Designing a minibinder against S-adenosylmethionine decarboxylase proenzyme

The target is S-adenosylmethionine decarboxylase proenzyme from Gemmatimonadota, possibly one domain of it.

Target sequence: MIPANTAGHEWVVEAFGCEPARLASPPVLHALFDAMIRELALHPVAPAQWHRFPEPGGITGMVMLAESHLTIHTFPEHGSACINLFCCTPRASWAWGERLRDLLGAEDVVVREFARDYVGGARVSVGGTAP

Starting binder sequence: NFREFFKENREKMKEFLEKLKKIIKENGKGDEELKEELMERYSDMMELFEQFAEELEEADEDEEELKKIDGALEIFMYAFDNFIELFEEFLENQ

Here is the predicted structure of the unmutated complex.
Amino acid sequence: MIPANTAGHEWVVEAFGCEPARLASPPVLHALFDAMIRELALHPVAPAQWHRFPEPGGITGMVMLAESHLTIHTFPEHGSACINLFCCTPRASWAWGERLRDLLGAEDVVVREFARDYVGGARVSVGGTAP
Amino acid sequence: NFREFFKENREKMKEFLEKLKKIIKENGKGDEELKEELMERYSDMMELFEQFAEELEEADEDEEELKKIDGALEIFMYAFDNFIELFEEFLENQ
């Protein structure tokens, strides 16, 4: 009924209680992206881009994917990280809790999943009604 | 298990990885961009090798501690695989 590729999935993820040294380590974060790309069968279309902040040493990174994009921003001073993965087609979720515990030392992981609608169903019901 | 293998062979593994660095330095004329990228991946891999090695030496035999050590190993192995893939491409161009 609705054409394929009418919606996608986005995961908005916070990891808490992470090991600060891992959050401040570019090689660790590079390995994290490599793990996600392999385990989720993602397809980079360009090299990942990274930026390190001066004190307190957080890192932000992103990679453009054929599936859309993956981003991270770390806060070593809080022991936390924020990760966004957007996939333009439906995809099974990653084992966020287990994998972030293993790779970043996360003690707690909060995952929120959103369907992202490309069709604009609001065009059917826009006449003054909230979306 | 690999943790025990690593403890027994750490110095041999380090010597092997350092020989790969020498190969990179002694080759790659005309492939300077690839050579620079390969050296960056090598540096990342070696940093993670040393971090894993230090964590393994300091670890208790507690199950949760061992899971954290296994995570550090996975991090190193991803960096190692990433390095080796590019290293093989480098060798094919020689």
């Amino acid at each position: 009924m609705i054409p394929a590729n009418t919606a996608g999935h986005e995961w908005v993820v916070e990891a808490f209680g992470c090991e600060p040294a891992r959050l401040a380590s570019p090689p660790v974060l590079h390995a994290l992206f490599d793990a996600m790309i392999r385990e989720l069968a993602l397809h980079p279309v360009a090299p990942a881009q990274w930026h390190r902040f001066p004190e307190p040493g957080g890192i932000t990174g992103m990679v453009m994917l054929a599936e859309s994009h993956l981003t991270i921003h770390t806060f070593p001073e809080h022991g936390s990280a924020c990760i966004n993965l957007f996939c333009c087609t439906p995809r099974a979720s990653w084992a966020w809790g287990e994998r972030l515990r293993d790779l970043l030392g996360a003690e707690d992981v909060v995952v929120r999943e959103f369907a992202r609608d490309y069709v604009g169903g609001a065009r059917v019901s826009v006449g003054g009604t909230a979306p | 298990n690999f943790r025990e293998f690593f403890k027994e062979n750490r110095e041999k593994m380090k010597e092997f990885l350092e020989k790969l660095k020498k190969i990179i330095k002694e080759n790659g004329k005309g492939d300077e961009e690839l050579k620079e990228e390969l050296m960056e991946r090598y540096s990342d891999m070696m940093e993670l090798f040393e971090q894993f090695a230090e964590e393994l030496e300091e670890a208790d035999e507690d199950e949760e501690e061992l899971k954290k050590i296994d995570g550090a190993l996975e991090i190193f192995m991803y960096a190692f695989d990433n390095f080796i893939e590019l290293f093989e491409e480098f060798l094919e161009n020689q």

All structures and binding outcomes here are computed predictions, not measurements.

1. The first candidate makes two substitutions, D44V/N82Q, and computed binding drops sharply against the reference, the best design so far and for now the starting one. In the reference, Asp44 on the binder's second helix rests against target Pro27 and hydrogen-bonds to target His30, while binder Asn82 only grazes target Asp34. Valine's side chain cannot hydrogen-bond, which may matter, but the candidate has no reliable modelled pose and the two effects cannot be separated.

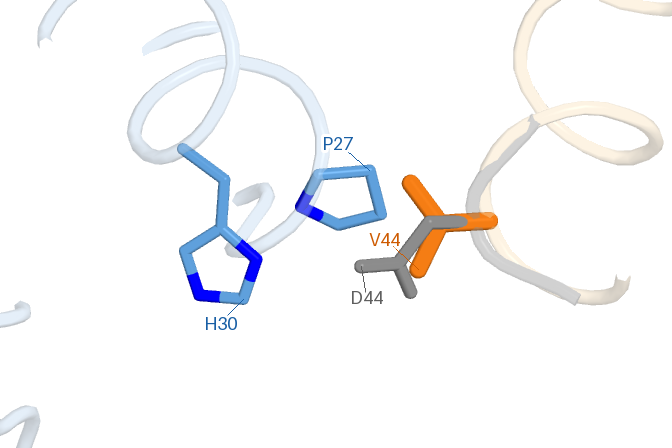
D44V near target Pro27 and His30, with the candidate overlaid on the reference pose, the old side chain in gray, the new one in orange and target residues in blue. Only one of the repeated predictions is pictured each time, with dashes for its possible hydrogen bonds; the text follows the consensus of the predictions, so the two can differ.

2. I75E is expected to reduce affinity greatly. Ile75, on the binder's third helix, sits against the target's Arg22, Val28 and Leu103. The model cannot place the glutamate version with confidence. A plausible reading is that a carboxylate on a fairly short side chain is costly to bury beside valine and leucine, even with an arginine nearby.

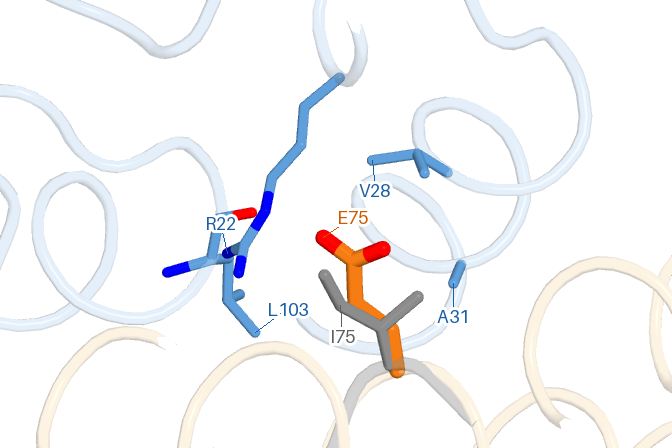
I75E overlaid on the reference pose, with target Arg22, Val28, Ala31 and Leu103.

3. With D81A, computed binding is essentially unchanged. Asp81, on the binder's third helix, forms a salt bridge with target Arg38, which alanine hardly reaches. The bridge seems dispensable, perhaps because binder Glu85 also pairs with that arginine. The starting design remains the reference.

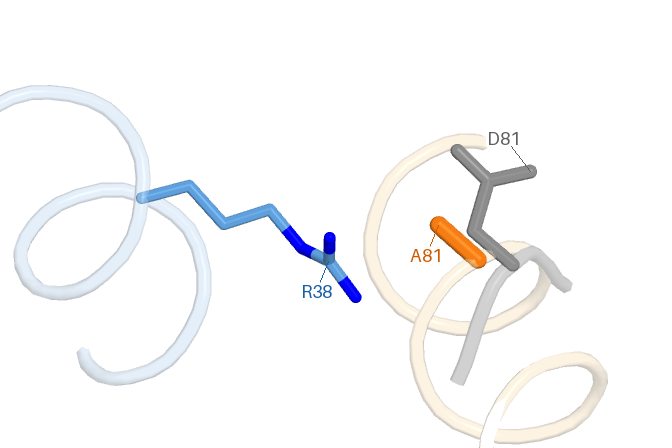
D81A beside target Arg38.

4. I75R comes out about level in the prediction. Arginine keeps isoleucine's packing against target Arg22 and Val28, adds Ala31 and hydrogen-bonds to the backbone of Leu103. However, it brings its positive charge close to Arg22, and the binder's Lys68 and Asp81 lose their bonds to the target. Unlike glutamate, arginine may be long enough to lay its hydrocarbon stem on the patch while its tip finds a polar partner. The substitution is not carried forward.

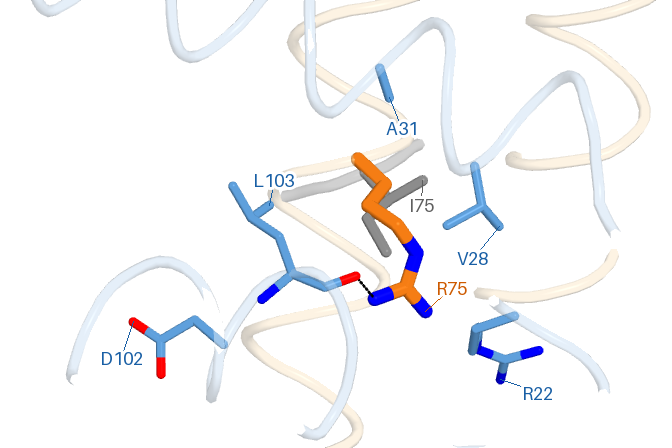
I75R among target Arg22, Val28, Ala31, Asp102 and Leu103.

5. D44F/I75Y falls far behind in the prediction. Aromatic rings replace both the binder's hydrogen-bonding partner for target His30 and its isoleucine against target Val28 and Leu103. No dependable pose emerges, so there are no new contacts to inspect. Rigid rings may fit these sites poorly, though either substitution could account for the result.

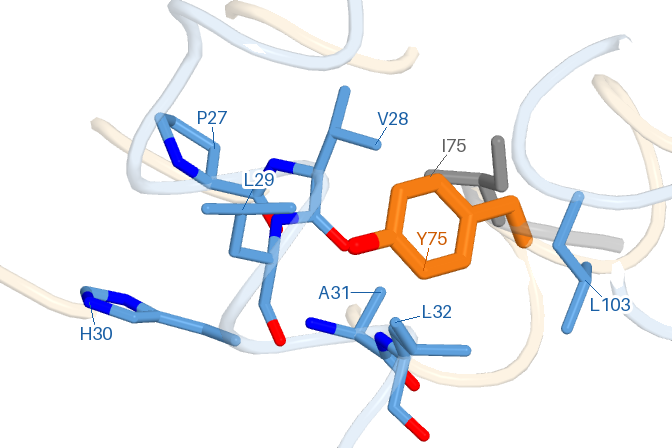
I75Y overlaid on the reference pose, with target residues including Pro27, Val28, Ala31 and Leu103.

6. D70A/E74L is expected to enhance affinity, and this candidate becomes the reference. Both positions are on the binder's third helix, and position 70 has no lasting target contact before or after. Glu74 formed a salt bridge with target Arg99 and touched Leu103, but lay close to the like-charged Asp102. Leu74 simply packs against Asp102. Relief of that repulsion is a reasonable explanation, although neither substitution is tested alone. Contacts also shift elsewhere: binder Arg41 gains a salt bridge with target Asp34 and binder Asp44 packs against target His30, while binder Leu48 leaves target Val28 and binder Lys68 loses its backbone hydrogen bond to target Arg22.

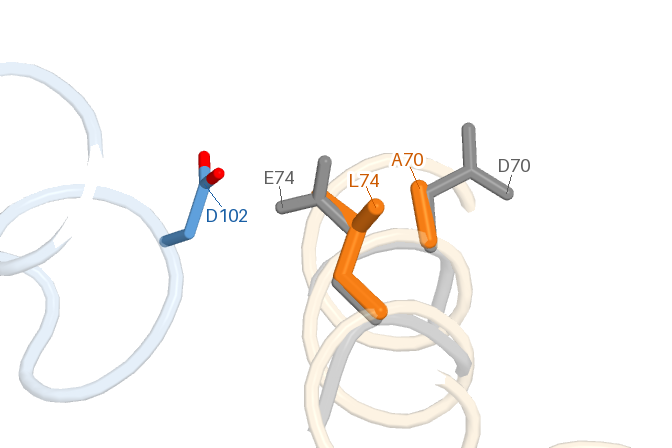
D70A/E74L with target Asp102, the earlier binder overlaid on the candidate's pose.

7. Computed binding goes down steeply with D44R/G71S. Binder Arg44 still lies against target Pro27 and His30, but trades the hydrogen bond to His30 for a salt bridge with Asp34. Binder Arg41 loses its own bridge to Asp34, so the new pairing may merely displace an existing one. Ser71, like the glycine before it, only skims the target, though its share of the loss is unknown.

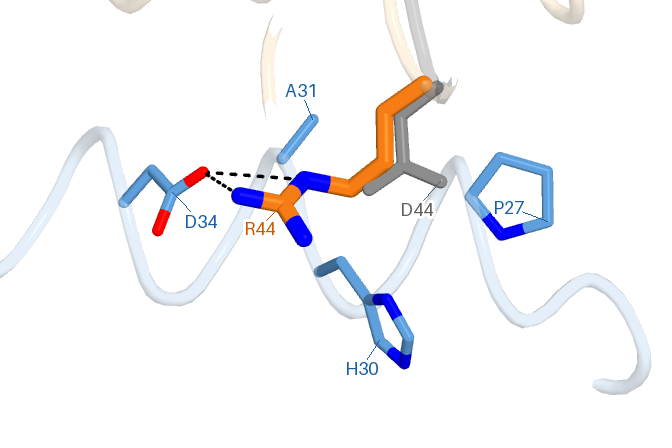
D44R with target Pro27, His30, Ala31 and Asp34.

8. D44Q/I75T is expected to hurt badly. Binder Gln44 keeps the hydrogen bond to target His30 but loses contact with Pro27. The smaller, more polar Thr75 keeps target Val28 and lets go of Arg22. The binder's Arg41 bridge also disappears, as do Tyr78's contacts with target Arg99 and Asp102. A few contacts form elsewhere, but they apparently cannot offset thinner packing at the two substituted sites.

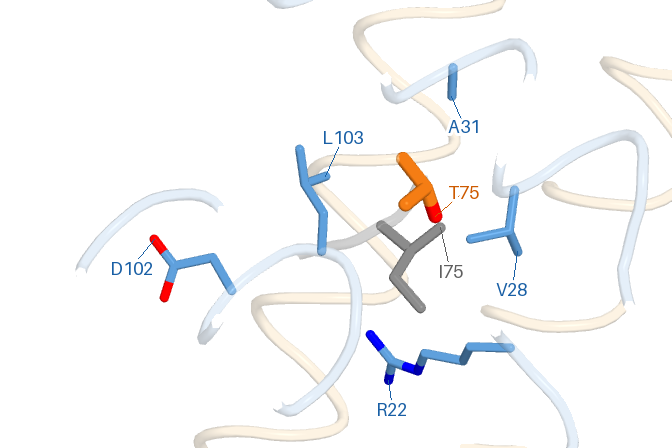
I75T among target Arg22, Val28, Ala31, Asp102 and Leu103.

9. Y78I comes out ahead in the prediction and joins D70A/E74L in the reference. Tyr78, on the binder's third helix, lay against target Ala35, Arg99, Asp102 and Leu103, with a hydrogen bond to Asp102. Isoleucine gives up that bond and settles on Ala31, Ala35 and Leu103, all nonpolar. Binder Leu74 now also reaches target Leu103, and binder Lys68 touches target Glu19 and regains its backbone hydrogen bond to Arg22. A compact aliphatic side chain probably matches this patch better and lets the helix seat more favorably.

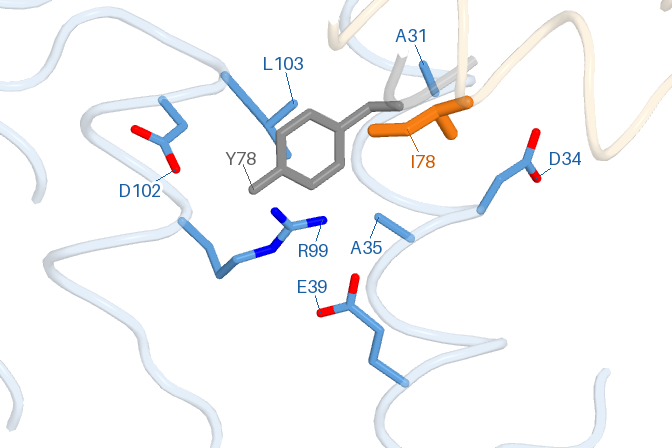
Y78I with target residues including Ala31, Ala35, Arg99, Asp102 and Leu103.

10. D44N is expected to reduce affinity. Asparagine is nearly the same size as aspartate and keeps both the contact with target Pro27 and the hydrogen bond to His30, though it no longer packs against the histidine. Since this substitution comes alone, it suggests that the hydrogen bond is not the whole story, and that aspartate's negative charge or exact fit also counts.

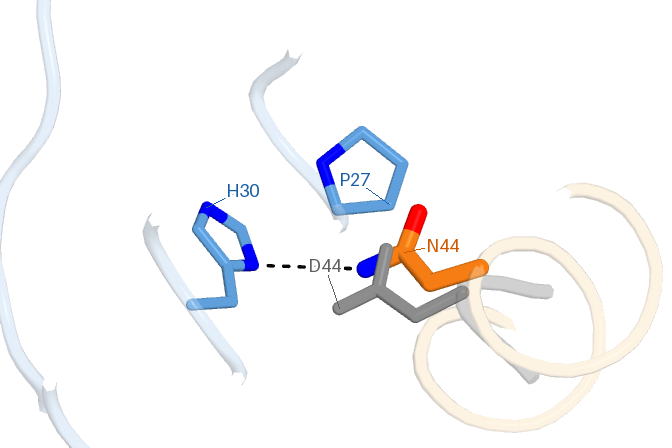
D44N beside target Pro27 and His30.

11. For L48M/I75Y, computed binding goes down by a wide margin. In the reference, Leu48 on the binder's second helix touches target Pro27, and binder Ile75 covers target Arg22, Val28 and Leu103. The candidate's placement is too uncertain to read contacts from. Tyrosine at 75 has now accompanied two such outcomes, which casts suspicion on it, but each time a second substitution was present.

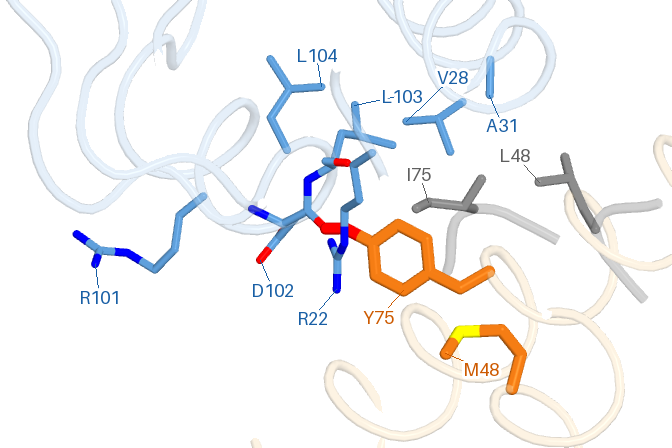
L48M/I75Y with target residues including Arg22, Val28, Ala31 and Leu103.

12. R41M lands far behind the reference in the prediction. Arg41, on the binder's second helix, forms a salt bridge with target Asp34, whereas the uncharged methionine finds no stable contact. Binder Leu74 also loses target Asp102, and binder Ile78 loses target Leu103. The bridge may therefore help hold the whole binder in position.

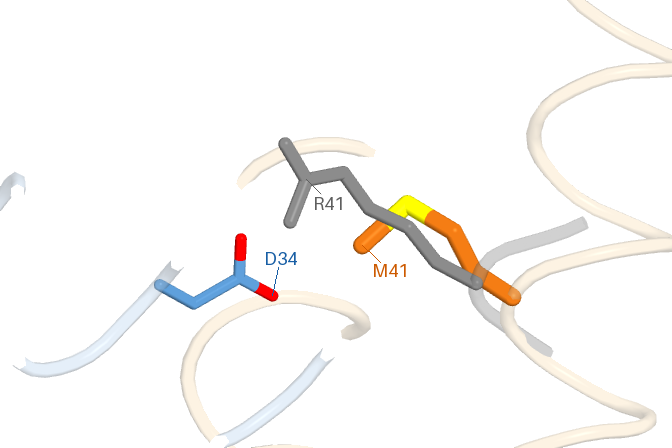
R41M near target Asp34.

13. R41L is expected to hurt. Leucine likewise drops the salt bridge to target Asp34 and makes no lasting contact in its place. The penalty is smaller than with methionine, perhaps because the third helix keeps its packing this time. Both results suggest that the binder benefits from a positive charge opposite Asp34.

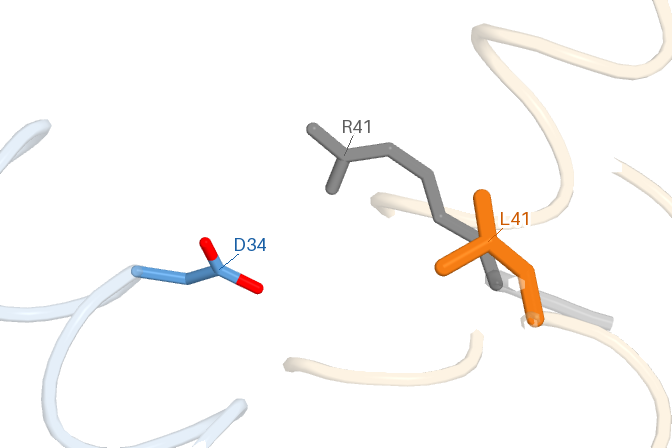
R41L near target Asp34.

14. With K68D/D81W, computed binding goes down. Lys68, on the binder's third helix, lay against target Glu19. Aspartate preserves the backbone hydrogen bond to target Arg22 but puts a negative charge beside that glutamate. Binder Trp81 scarcely meets target Arg38, much like Asp81 in the current reference. The Arg41 bridge and Ile78's contact with target Leu103 are lost too. Repulsion is a likely contributor, but the tryptophan cannot be excluded.

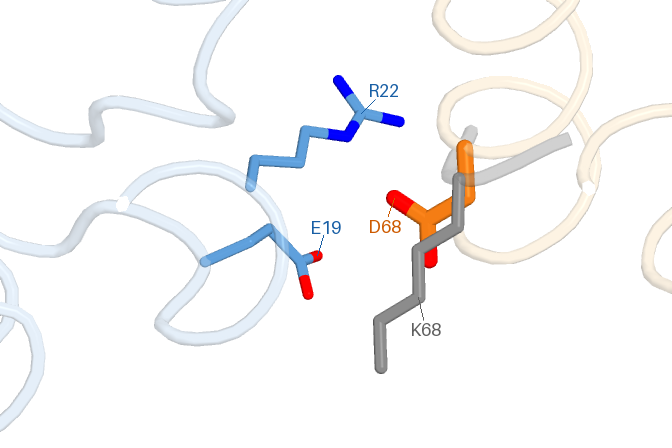
K68D with target Glu19 and Arg22.

15. E47F/E85D makes little difference to predicted affinity, and the reference stays. Phe47, on the binder's second helix, rests on target Pro27 just as glutamate did. Asp85, on the third, keeps the salt bridge to target Arg38 despite being shorter. Both positions appear tolerant as long as those contacts survive, although opposing effects could be cancelling.

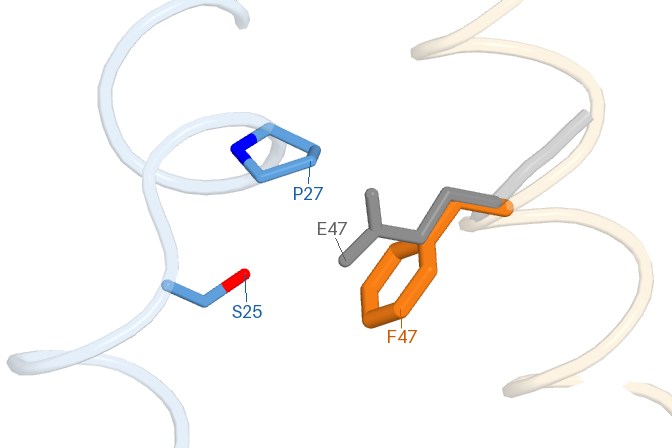
E47F beside target Ser25 and Pro27.

16. D44N/N82L is expected to reduce affinity severely. Asn44 behaves as in candidate 10. In the reference, Asn82 on the binder's third helix hydrogen-bonds to both target Asp34 and Arg38; leucine touches both and can bond to neither. Because the loss exceeds that of D44N alone on the same reference, N82L appears to add a cost, probably by covering charged groups without satisfying them. A restored bridge from binder Asp81 to Arg38 does not make up for it.

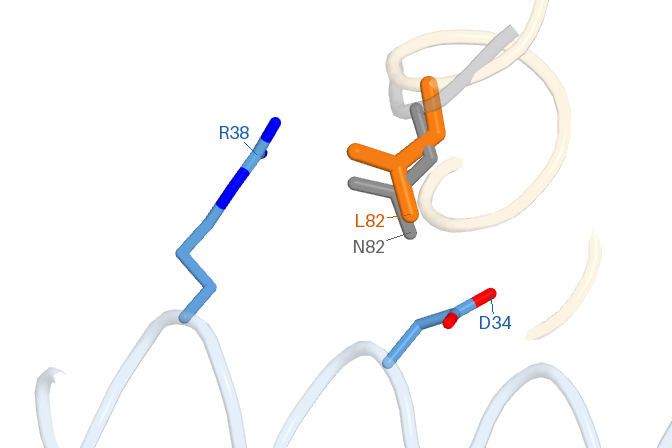
N82L with target Asp34 and Arg38.

17. D44I comes out behind in the prediction. Isoleucine keeps the packing against target Pro27 and His30 but cannot hydrogen-bond to the histidine. Binder Arg41 also loses its bridge to target Asp34, and binder Asn82 its bond to target Arg38. Asparagine preserved the His30 bond and isoleucine preserves the packing, yet neither matches aspartate, which supplies both.

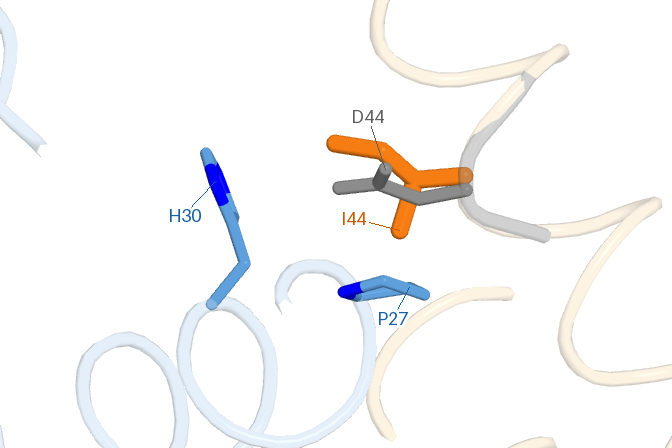
D44I beside target Pro27 and His30.

18. A72G leaves computed binding about where it was. Ala72, on the binder's third helix, only brushes target Arg22, and glycine does the same. The methyl group seems to contribute little at the interface, and the substitution is not kept.

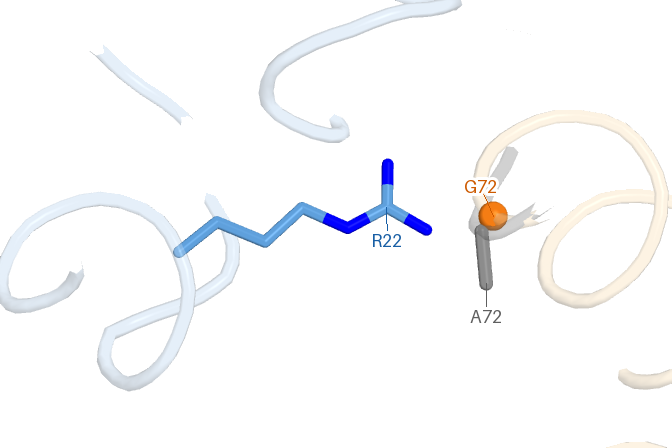
A72G near target Arg22.

The best design overall is candidate 9, which carries D70A/E74L/Y78I. It comes out far ahead of the starting design in the prediction, and its interface is modelled with confidence.

Final binder sequence: NFREFFKENREKMKEFLEKLKKIIKENGKGDEELKEELMERYSDMMELFEQFAEELEEADEDEEELKKIAGALLIFMIAFDNFIELFEEFLENQ

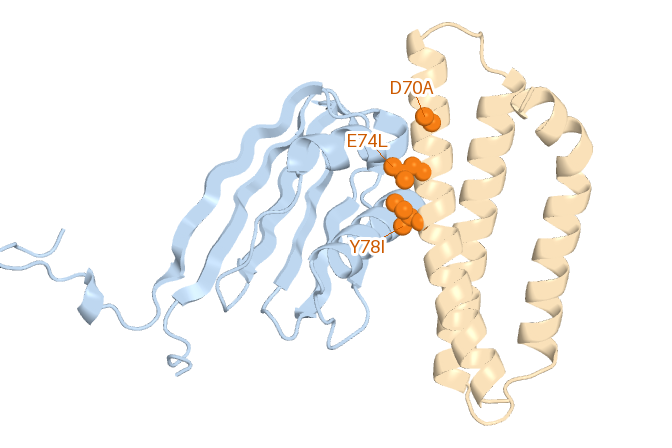
The final complex, with the target in pale blue, the binder in pale orange and the side chains changed by D70A/E74L/Y78I as orange spheres.

For this target, the predictions favor aliphatic side chains at binder positions 74, 75 and 78, where leucine and two isoleucines cover the surface around target Val28, Ala31, Ala35 and Leu103. Isoleucine is preferred to tyrosine at 78. Position 75 tolerates arginine but not glutamate, and tyrosine and threonine are doubtful there, though seen only with other substitutions.

Around that patch, the predictions favor specific polar partners on the binder: Arg41 for target Asp34, Asp44 for target His30 and Pro27, and Asn82 for target Asp34 and Arg38. An acidic residue at 85 pairs with Arg38, and Lys68 sits beside target Glu19. Binder positions 47, 72 and 81 appear more forgiving. The changes to avoid, on this computed evidence, are replacing Asp44, putting hydrophobic residues at 41 or 82 and, less certainly, placing acidic side chains next to the target's Glu19 or Asp102.